# Minibinder variants against actin-related protein 2/3 complex subunit 3

Target, actin-related protein 2/3 complex subunit 3: MPAYHSAFNSLQVKKIGSMAILPVKTKKGMAALKEDGDDIIDEALALFRANVFFRNFEIQGDADRVLIYLILFISECLNKINKNTSYNDGQKILGALGLENNFVVPGDAGFPLAALYSTPANRNEADTLRQYIGQLRQELVNRLIPILYPTQSMPSKWWMSFQKRKFMNKSF

Starting binder: ENIVSLEEAKEMLKLGMEDLVKEEEEGNIIEKDAYLAFVDIAYLVREMLKEKGEDLGYIKEVFENSKISEESYKRMKELAKKRRQ

Backbone model:
Amino acid sequence: MPAYHSAFNSLQVKKIGSMAILPVKTKKGMAALKEDGDDIIDEALALFRANVFFRNFEIQGDADRVLIYLILFISECLNKINKNTSYNDGQKILGALGLENNFVVPGDAGFPLAALYSTPANRNEADTLRQYIGQLRQELVNRLIPILYPTQSMPSKWWMSFQKRKFMNKSF
Amino acid sequence: ENIVSLEEAKEMLKLGMEDLVKEEEEGNIIEKDAYLAFVDIAYLVREMLKEKGEDLGYIKEVFENSKISEESYKRMKELAKKRRQ
Repeated sequence: MPAYHSAFNSLQVKKIGSMAILPVKTKKGMAALKEDGDDIIDEALALFRANVFFRNFEIQGDADRVLIYLILFISECLNKINKNTSYNDGQKILGALGLENNFVVPGDAGFPLAALYSTPANRNEADTLRQYIGQLRQELVNRLIPILYPTQSMPSKWWMSFQKRKFMNKSF
Repeated sequence: ENIVSLEEAKEMLKLGMEDLVKEEEEGNIIEKDAYLAFVDIAYLVREMLKEKGEDLGYIKEVFENSKISEESYKRMKELAKKRRQ
């Protein structure tokens, strides 16, 4: 009801930790290549502001779990900068965040919203999921930066207005 | 439950409208992204009002008390309608 759901919920794909392993428009990565149209990362960027303040995520499919993760990651990105963070500094800060390897995934202690996700069945699946999420984080940051900085100056106030609220008192 | 209170969401809507009006008063062209940001705040407030069983009076007041142009109002209505589809 309160949230917009992923258009990719109907796709028949592998899943790990109840997260759909969706194709992406990356140059190279572990996910299958999506050569045209919007991918889950484009969807998360488009739906972020409509969904970010709702806590009650009704899951209608495994792509919703990826969407929710990415929405929270966008929130973490916004929380790393402020209205005075220049384009050059924003690129450095968000670039580093996108390349960080120490993020938690479903099954790790401290993963927020753990009740919405399943633990990967074994270590190989957990490693694969971590690689997938790492790719998603990097690709999202690369696409977010030009959206936040349309004039390559200070960040868009139309995005920074949705900054701030720590999601359940946790950072991503 | 939501991360923000209804009162916080209402304040976001009021400030969002003031920002749009300021852009118009400064002679700036308002981009689609600015309208979408406002439309998404309005969606949040609308859903929270519905959850509490309240009418949309506050949202109407924000528009009625604003100096927002008819052009921007029509644009925001179009985007809100498209979002619901």

All structures and outcomes are computed rather than measured, with each effect judged by comparing predicted interfaces.

## Tyrosine in place of Glu1, isoleucine in place of Met12, valine in place of Glu47

Problem: Binder Glu1 grazes target Arg55 and Asn56, while Met12 and Glu47 rest on target Phe53 and Phe54, respectively. Do these edits compromise recognition?

Solution: Yes, predicted recognition is compromised, and the start remains the working design. Tyr1 reaches target Leu72 and Leu113, Val47 leaves Phe54, and binder Ile3 loses its backbone hydrogen bond to Phe53. A displaced N-terminal loop may be responsible, but no edit is isolated.

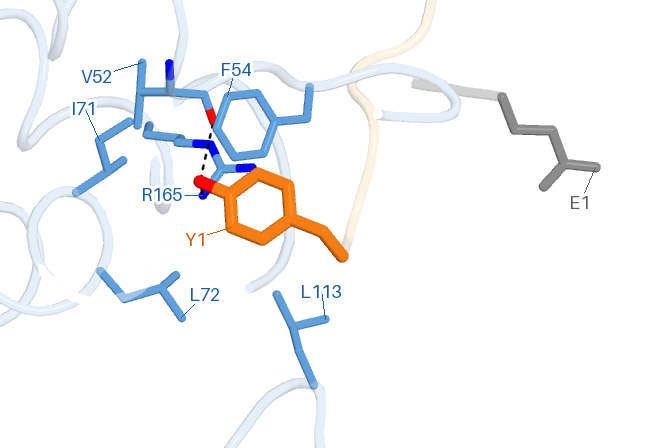
Tyrosine (orange) in place of Glu1 (gray, old binder overlaid on the new pose), with target Leu72 and Leu113 (blue). The close-ups each come from a single predicted structure, whose polar contacts are dashed; some don't hold up in repeat predictions, and the text doesn't count them.

## Isoleucine in place of Asn2, glutamate in place of Asp19, isoleucine in place of Arg83

Problem: Binder Asn2 touches target Phe54, Asp19 touches target Trp158, and Arg83's backbone hydrogen-bonds to target Tyr4. Is this mutant a stronger binder?

Solution: No, it is predicted to bind about as well and is set aside. Glu19 forms a salt bridge with target Lys157, but Ile2 leaves Phe54 and Ile83 meets Tyr4 without the hydrogen bond. Gains and losses may cancel.

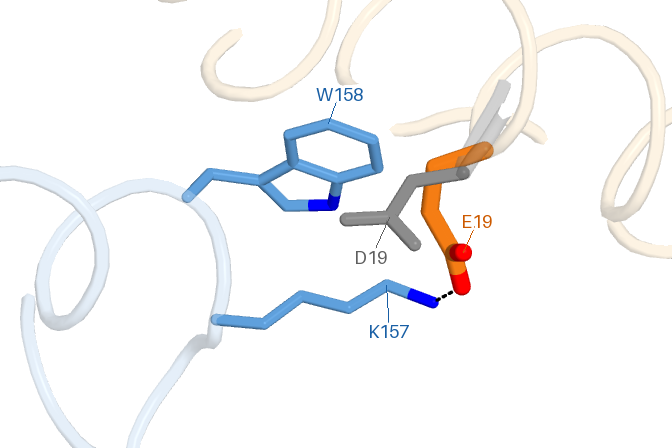
Glutamate in place of Asp19, with target Lys157 and Trp158.

## Phenylalanine in place of Val4

Problem: Val4, in the binder's N-terminal loop, lies against target Phe53. Would phenylalanine be worth keeping?

Solution: No, predicted binding declines. Phe4 still meets Phe53, and contacts even appear elsewhere, so the contacts do not explain the decline. The ring may be too bulky here.

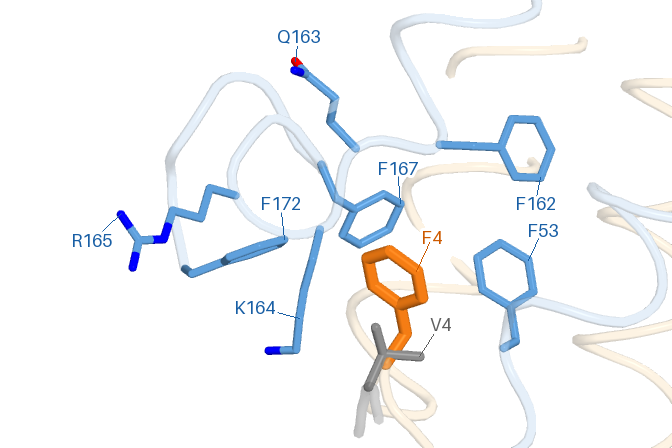
Phenylalanine in place of Val4, with target Phe53 and Lys164.

## Glutamate in place of Asp19

Problem: Asp19, on binder helix 1, touches target Trp158. Predict the effect of this edit alone on complex formation.

Solution: Complex formation is predicted to be favoured, and this mutant becomes the working design. Glu19 keeps Trp158 and adds a salt bridge to target Lys157. Its extra methylene probably brings the carboxylate within easier reach of the lysine.

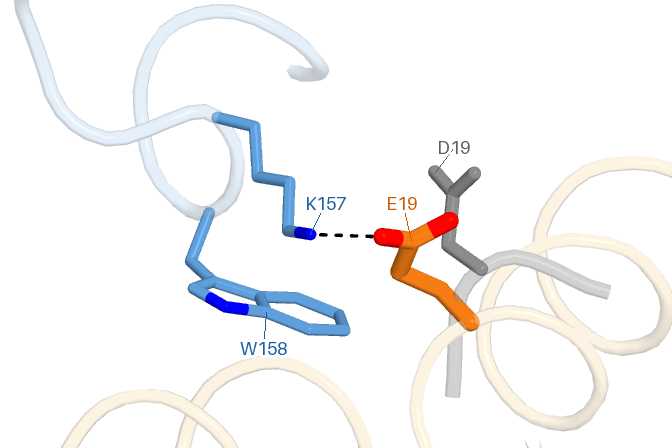
Glutamate in place of Asp19, beside target Lys157 and Trp158.

## Valine in place of Gln85

Problem: Gln85 ends the binder and has no lasting target contact. Which direction does affinity move with valine?

Solution: Nowhere; predicted affinity stays put, and Gln85 remains. Valine also makes no steady contact, suggesting that this position lies outside the interface.

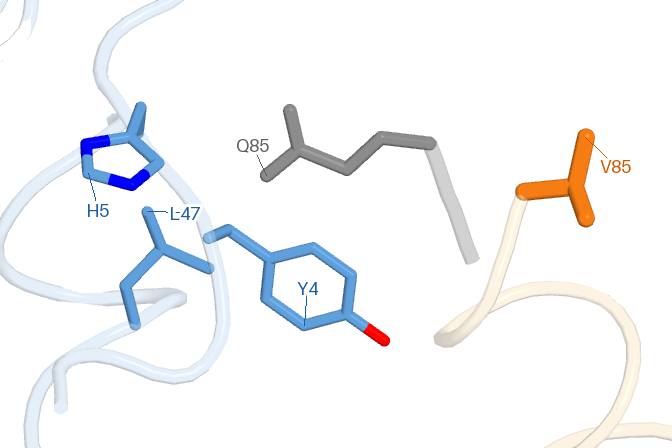
Valine in place of Gln85, with target Tyr4 and His5.

## Asparagine in place of Glu8

Problem: Glu8, on binder helix 1, leans on target Phe172. Does asparagine compromise recognition?

Solution: Yes, modelled recognition suffers, so Glu8 stays. The shorter, neutral Asn8 has no steady target partner, and either lost reach or lost charge could matter.

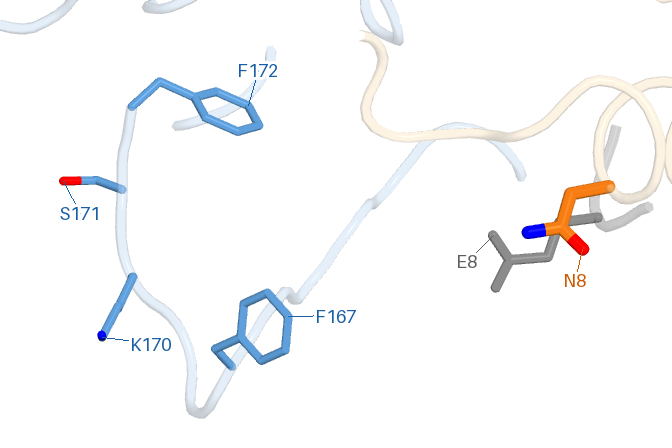
Asparagine in place of Glu8, with target Lys170 and Phe172.

## Arginine in place of Glu23

Problem: Glu23, on binder helix 1, forms a salt bridge with target Lys157. Is the arginine mutant a stronger binder?

Solution: No, it is expected to bind about as well, and Glu23 stays. Arg23 puts positive charge near Lys157 but touches target Trp158, which gains a hydrogen bond with binder Glu31 and loses binder Leu20. The new contacts may offset the losses.

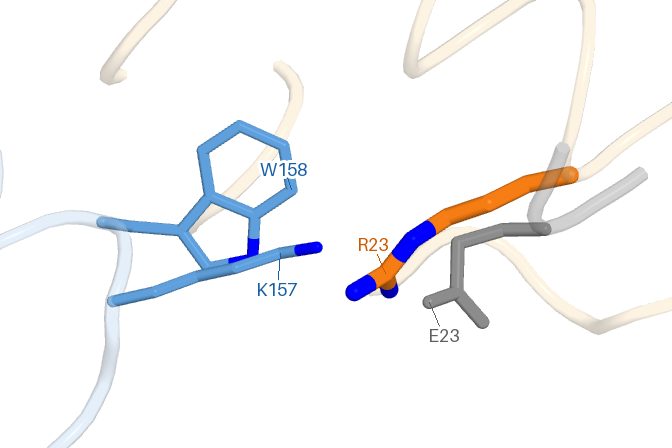
Arginine in place of Glu23, with target Lys157 and Trp158.

## Leucine in place of Glu19

Problem: Binder Glu19 lies against target Lys157 and Trp158, pairing with the lysine's charge. Would leucine be worth keeping?

Solution: No, predicted binding declines sharply. Leu19 touches both residues but cannot form the salt bridge, which suggests that charge matters more here than packing.

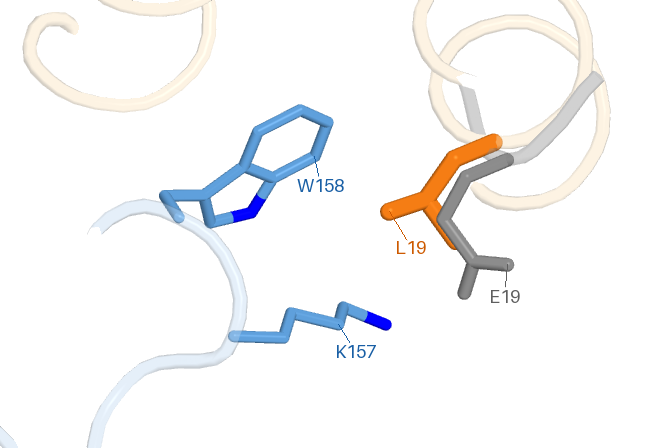
Leucine in place of Glu19, with target Lys157 and Trp158.

## Glutamine in place of Asn2

Problem: In the working design, loop residue Asn2 only brushes target Phe53 and Arg55. Predict glutamine's effect on complex formation.

Solution: Complex formation is predicted to be disfavoured, so Asn2 stays. Gln2 settles against target Phe54, an apparent gain that leaves the decline unexplained.

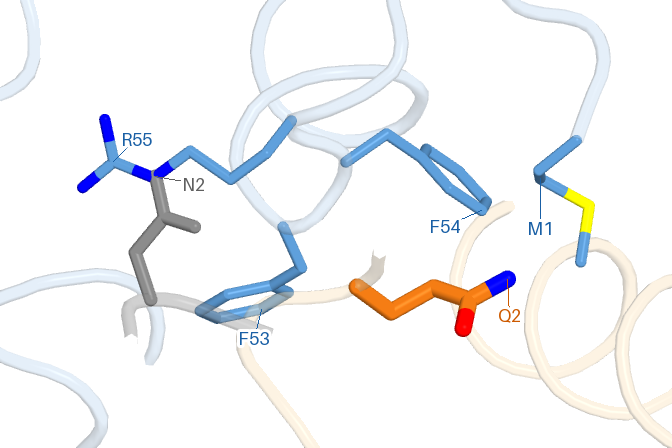
Glutamine in place of Asn2 (old binder overlaid on the new pose), with target Phe53, Phe54 and Arg55.

## Tyrosine in place of Glu8

Problem: Binder Glu8 contacts target Phe172. Which direction does affinity move with tyrosine?

Solution: Downward, by prediction, so Glu8 stays. Tyr8 touches target Arg165 and Phe172 and hydrogen-bonds to the backbone of target Lys166. Since tyrosine and asparagine both remove an acid near basic target residues, charge may count for more than added contact.

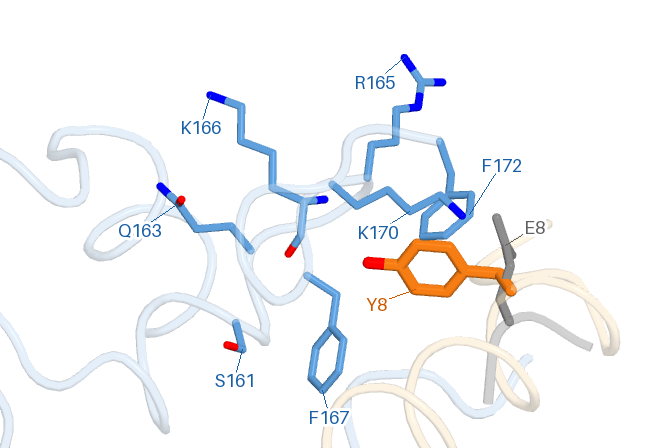
Tyrosine in place of Glu8, with target Arg165, Lys166 and Phe172.

## Arginine in place of Glu19

Problem: Binder Glu19 pairs with target Lys157 and touches target Trp158. Does arginine compromise recognition?

Solution: Yes, predicted recognition is severely compromised, and Glu19 stays. Arg19 retains only Trp158. As with leucine, the missing salt bridge is the likely cause, perhaps compounded by repulsion from Lys157.

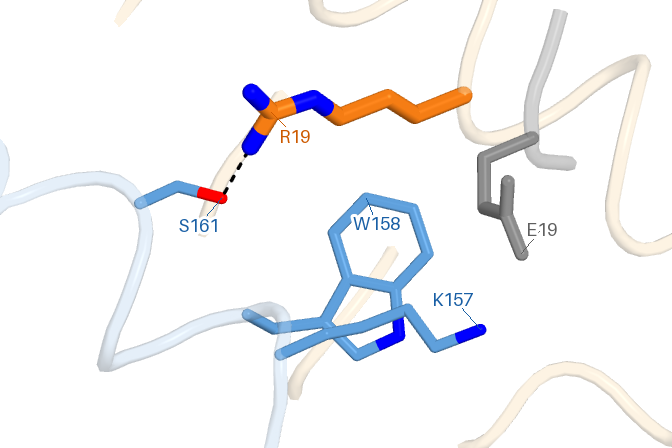
Arginine in place of Glu19, with target Lys157 and Trp158.

## Leucine in place of Val4

Problem: Binder Val4 sits against target Phe53. Is the leucine mutant a stronger binder?

Solution: No, it is predicted to be weaker, and Val4 stays. Leu4 keeps Phe53 and adds target Lys164, so the contacts offer no clear cause. Together with the phenylalanine result, this suggests that the loop prefers a compact, beta-branched residue.

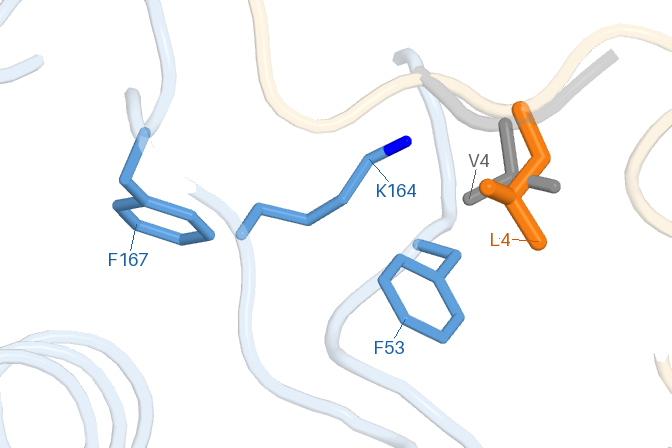
Leucine in place of Val4, with target Phe53 and Lys164.

## Methionine in place of Gly16, alanine in place of Ile41, valine in place of Glu47

Problem: Gly16, on binder helix 1, grazes target Trp158. On helix 2, Ile41 touches target Phe162 and Glu47 touches target Phe54. Would these edits be worth keeping?

Solution: Yes, predicted binding improves, and all three enter the working design. Met16 reaches Trp158 and Phe162, Ala41 largely withdraws from Phe162, and Val47 offers Phe54 a nonpolar surface. Methionine may fill space that alanine frees, but no single edit can be credited.

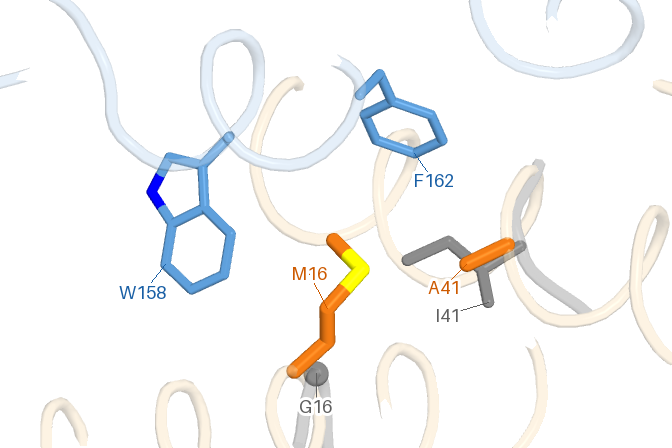
Methionine in place of Gly16 and alanine in place of Ile41, with target Trp158 and Phe162.

## Valine in place of Leu44

Problem: Leu44, on binder helix 2, nestles against target Ala50, Phe53 and Phe54. Predict valine's effect on complex formation.

Solution: Complex formation is predicted to be favoured, and Val44 joins the working design. It keeps the same partners, while binder Tyr43 gains target Ala50 and a hydrogen bond to target Ala3's backbone. Binder Ile3 reaches target Lys164, although binder Met16 leaves target Trp158. The smaller side chain may let the helix settle closer.

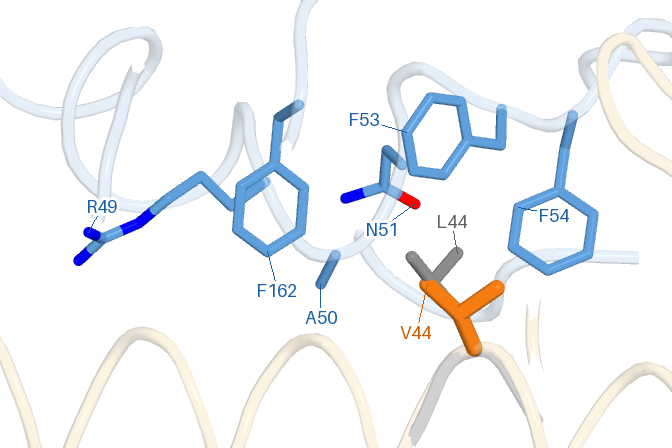
Valine in place of Leu44, with target Ala50, Phe53 and Phe54.

## Glutamine in place of Tyr43

Problem: Tyr43, on binder helix 2, touches target Tyr4 and Ala50 and hydrogen-bonds to target Ala3's backbone. Which direction does affinity move with glutamine?

Solution: Nowhere; computed affinity holds about level, and Tyr43 stays. Gln43 keeps Tyr4 and Ala50 but loses the hydrogen bond. New contacts, from binder Glu1's backbone to target Arg55 and from binder Val47 to Ala3, may compensate.

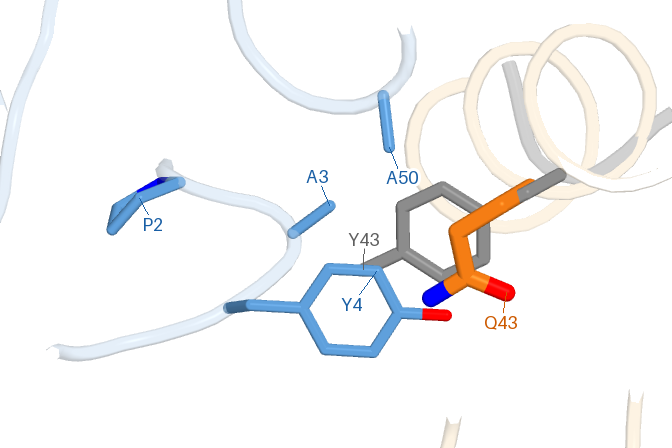
Glutamine in place of Tyr43, with target Ala3, Tyr4 and Ala50.

## What this target wants from a binder

The best design carries Met16, Glu19, Ala41, Val44 and Val47, and is predicted to bind far better than the start.

Final binder: ENIVSLEEAKEMLKLMMEELVKEEEEGNIIEKDAYLAFVDAAYVVRVMLKEKGEDLGYIKEVFENSKISEESYKRMKELAKKRRQ

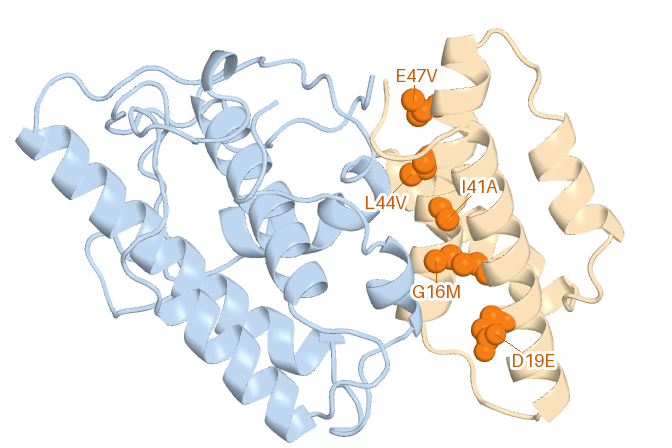
The final complex, with the target pale blue, the binder pale orange and side chains that differ from the start as orange spheres.

The predictions favour acids facing the target's basic residues, above all binder Glu19 against target Lys157. Binder Glu8 is also preferred, whereas position 23 tolerates arginine. Binder Asp33 and Asp40 pair with target Arg49, though neither is varied here.

They also favour fitted nonpolar side chains against the target's aromatics. Binder Ile3, Val4, Met12, Val44 and Val47 cover target Phe53 and Phe54, with Ile3 adding a backbone hydrogen bond. Binder Met16 meets target Phe162, while binder Leu20, Ala34 and Ala37 meet target Trp158.

The predictions argue against removing the acid at binder position 8 or 19, enlarging valine at 4 or 44, and lengthening Asn2 to glutamine. Extra contact alone does not reliably improve predicted binding.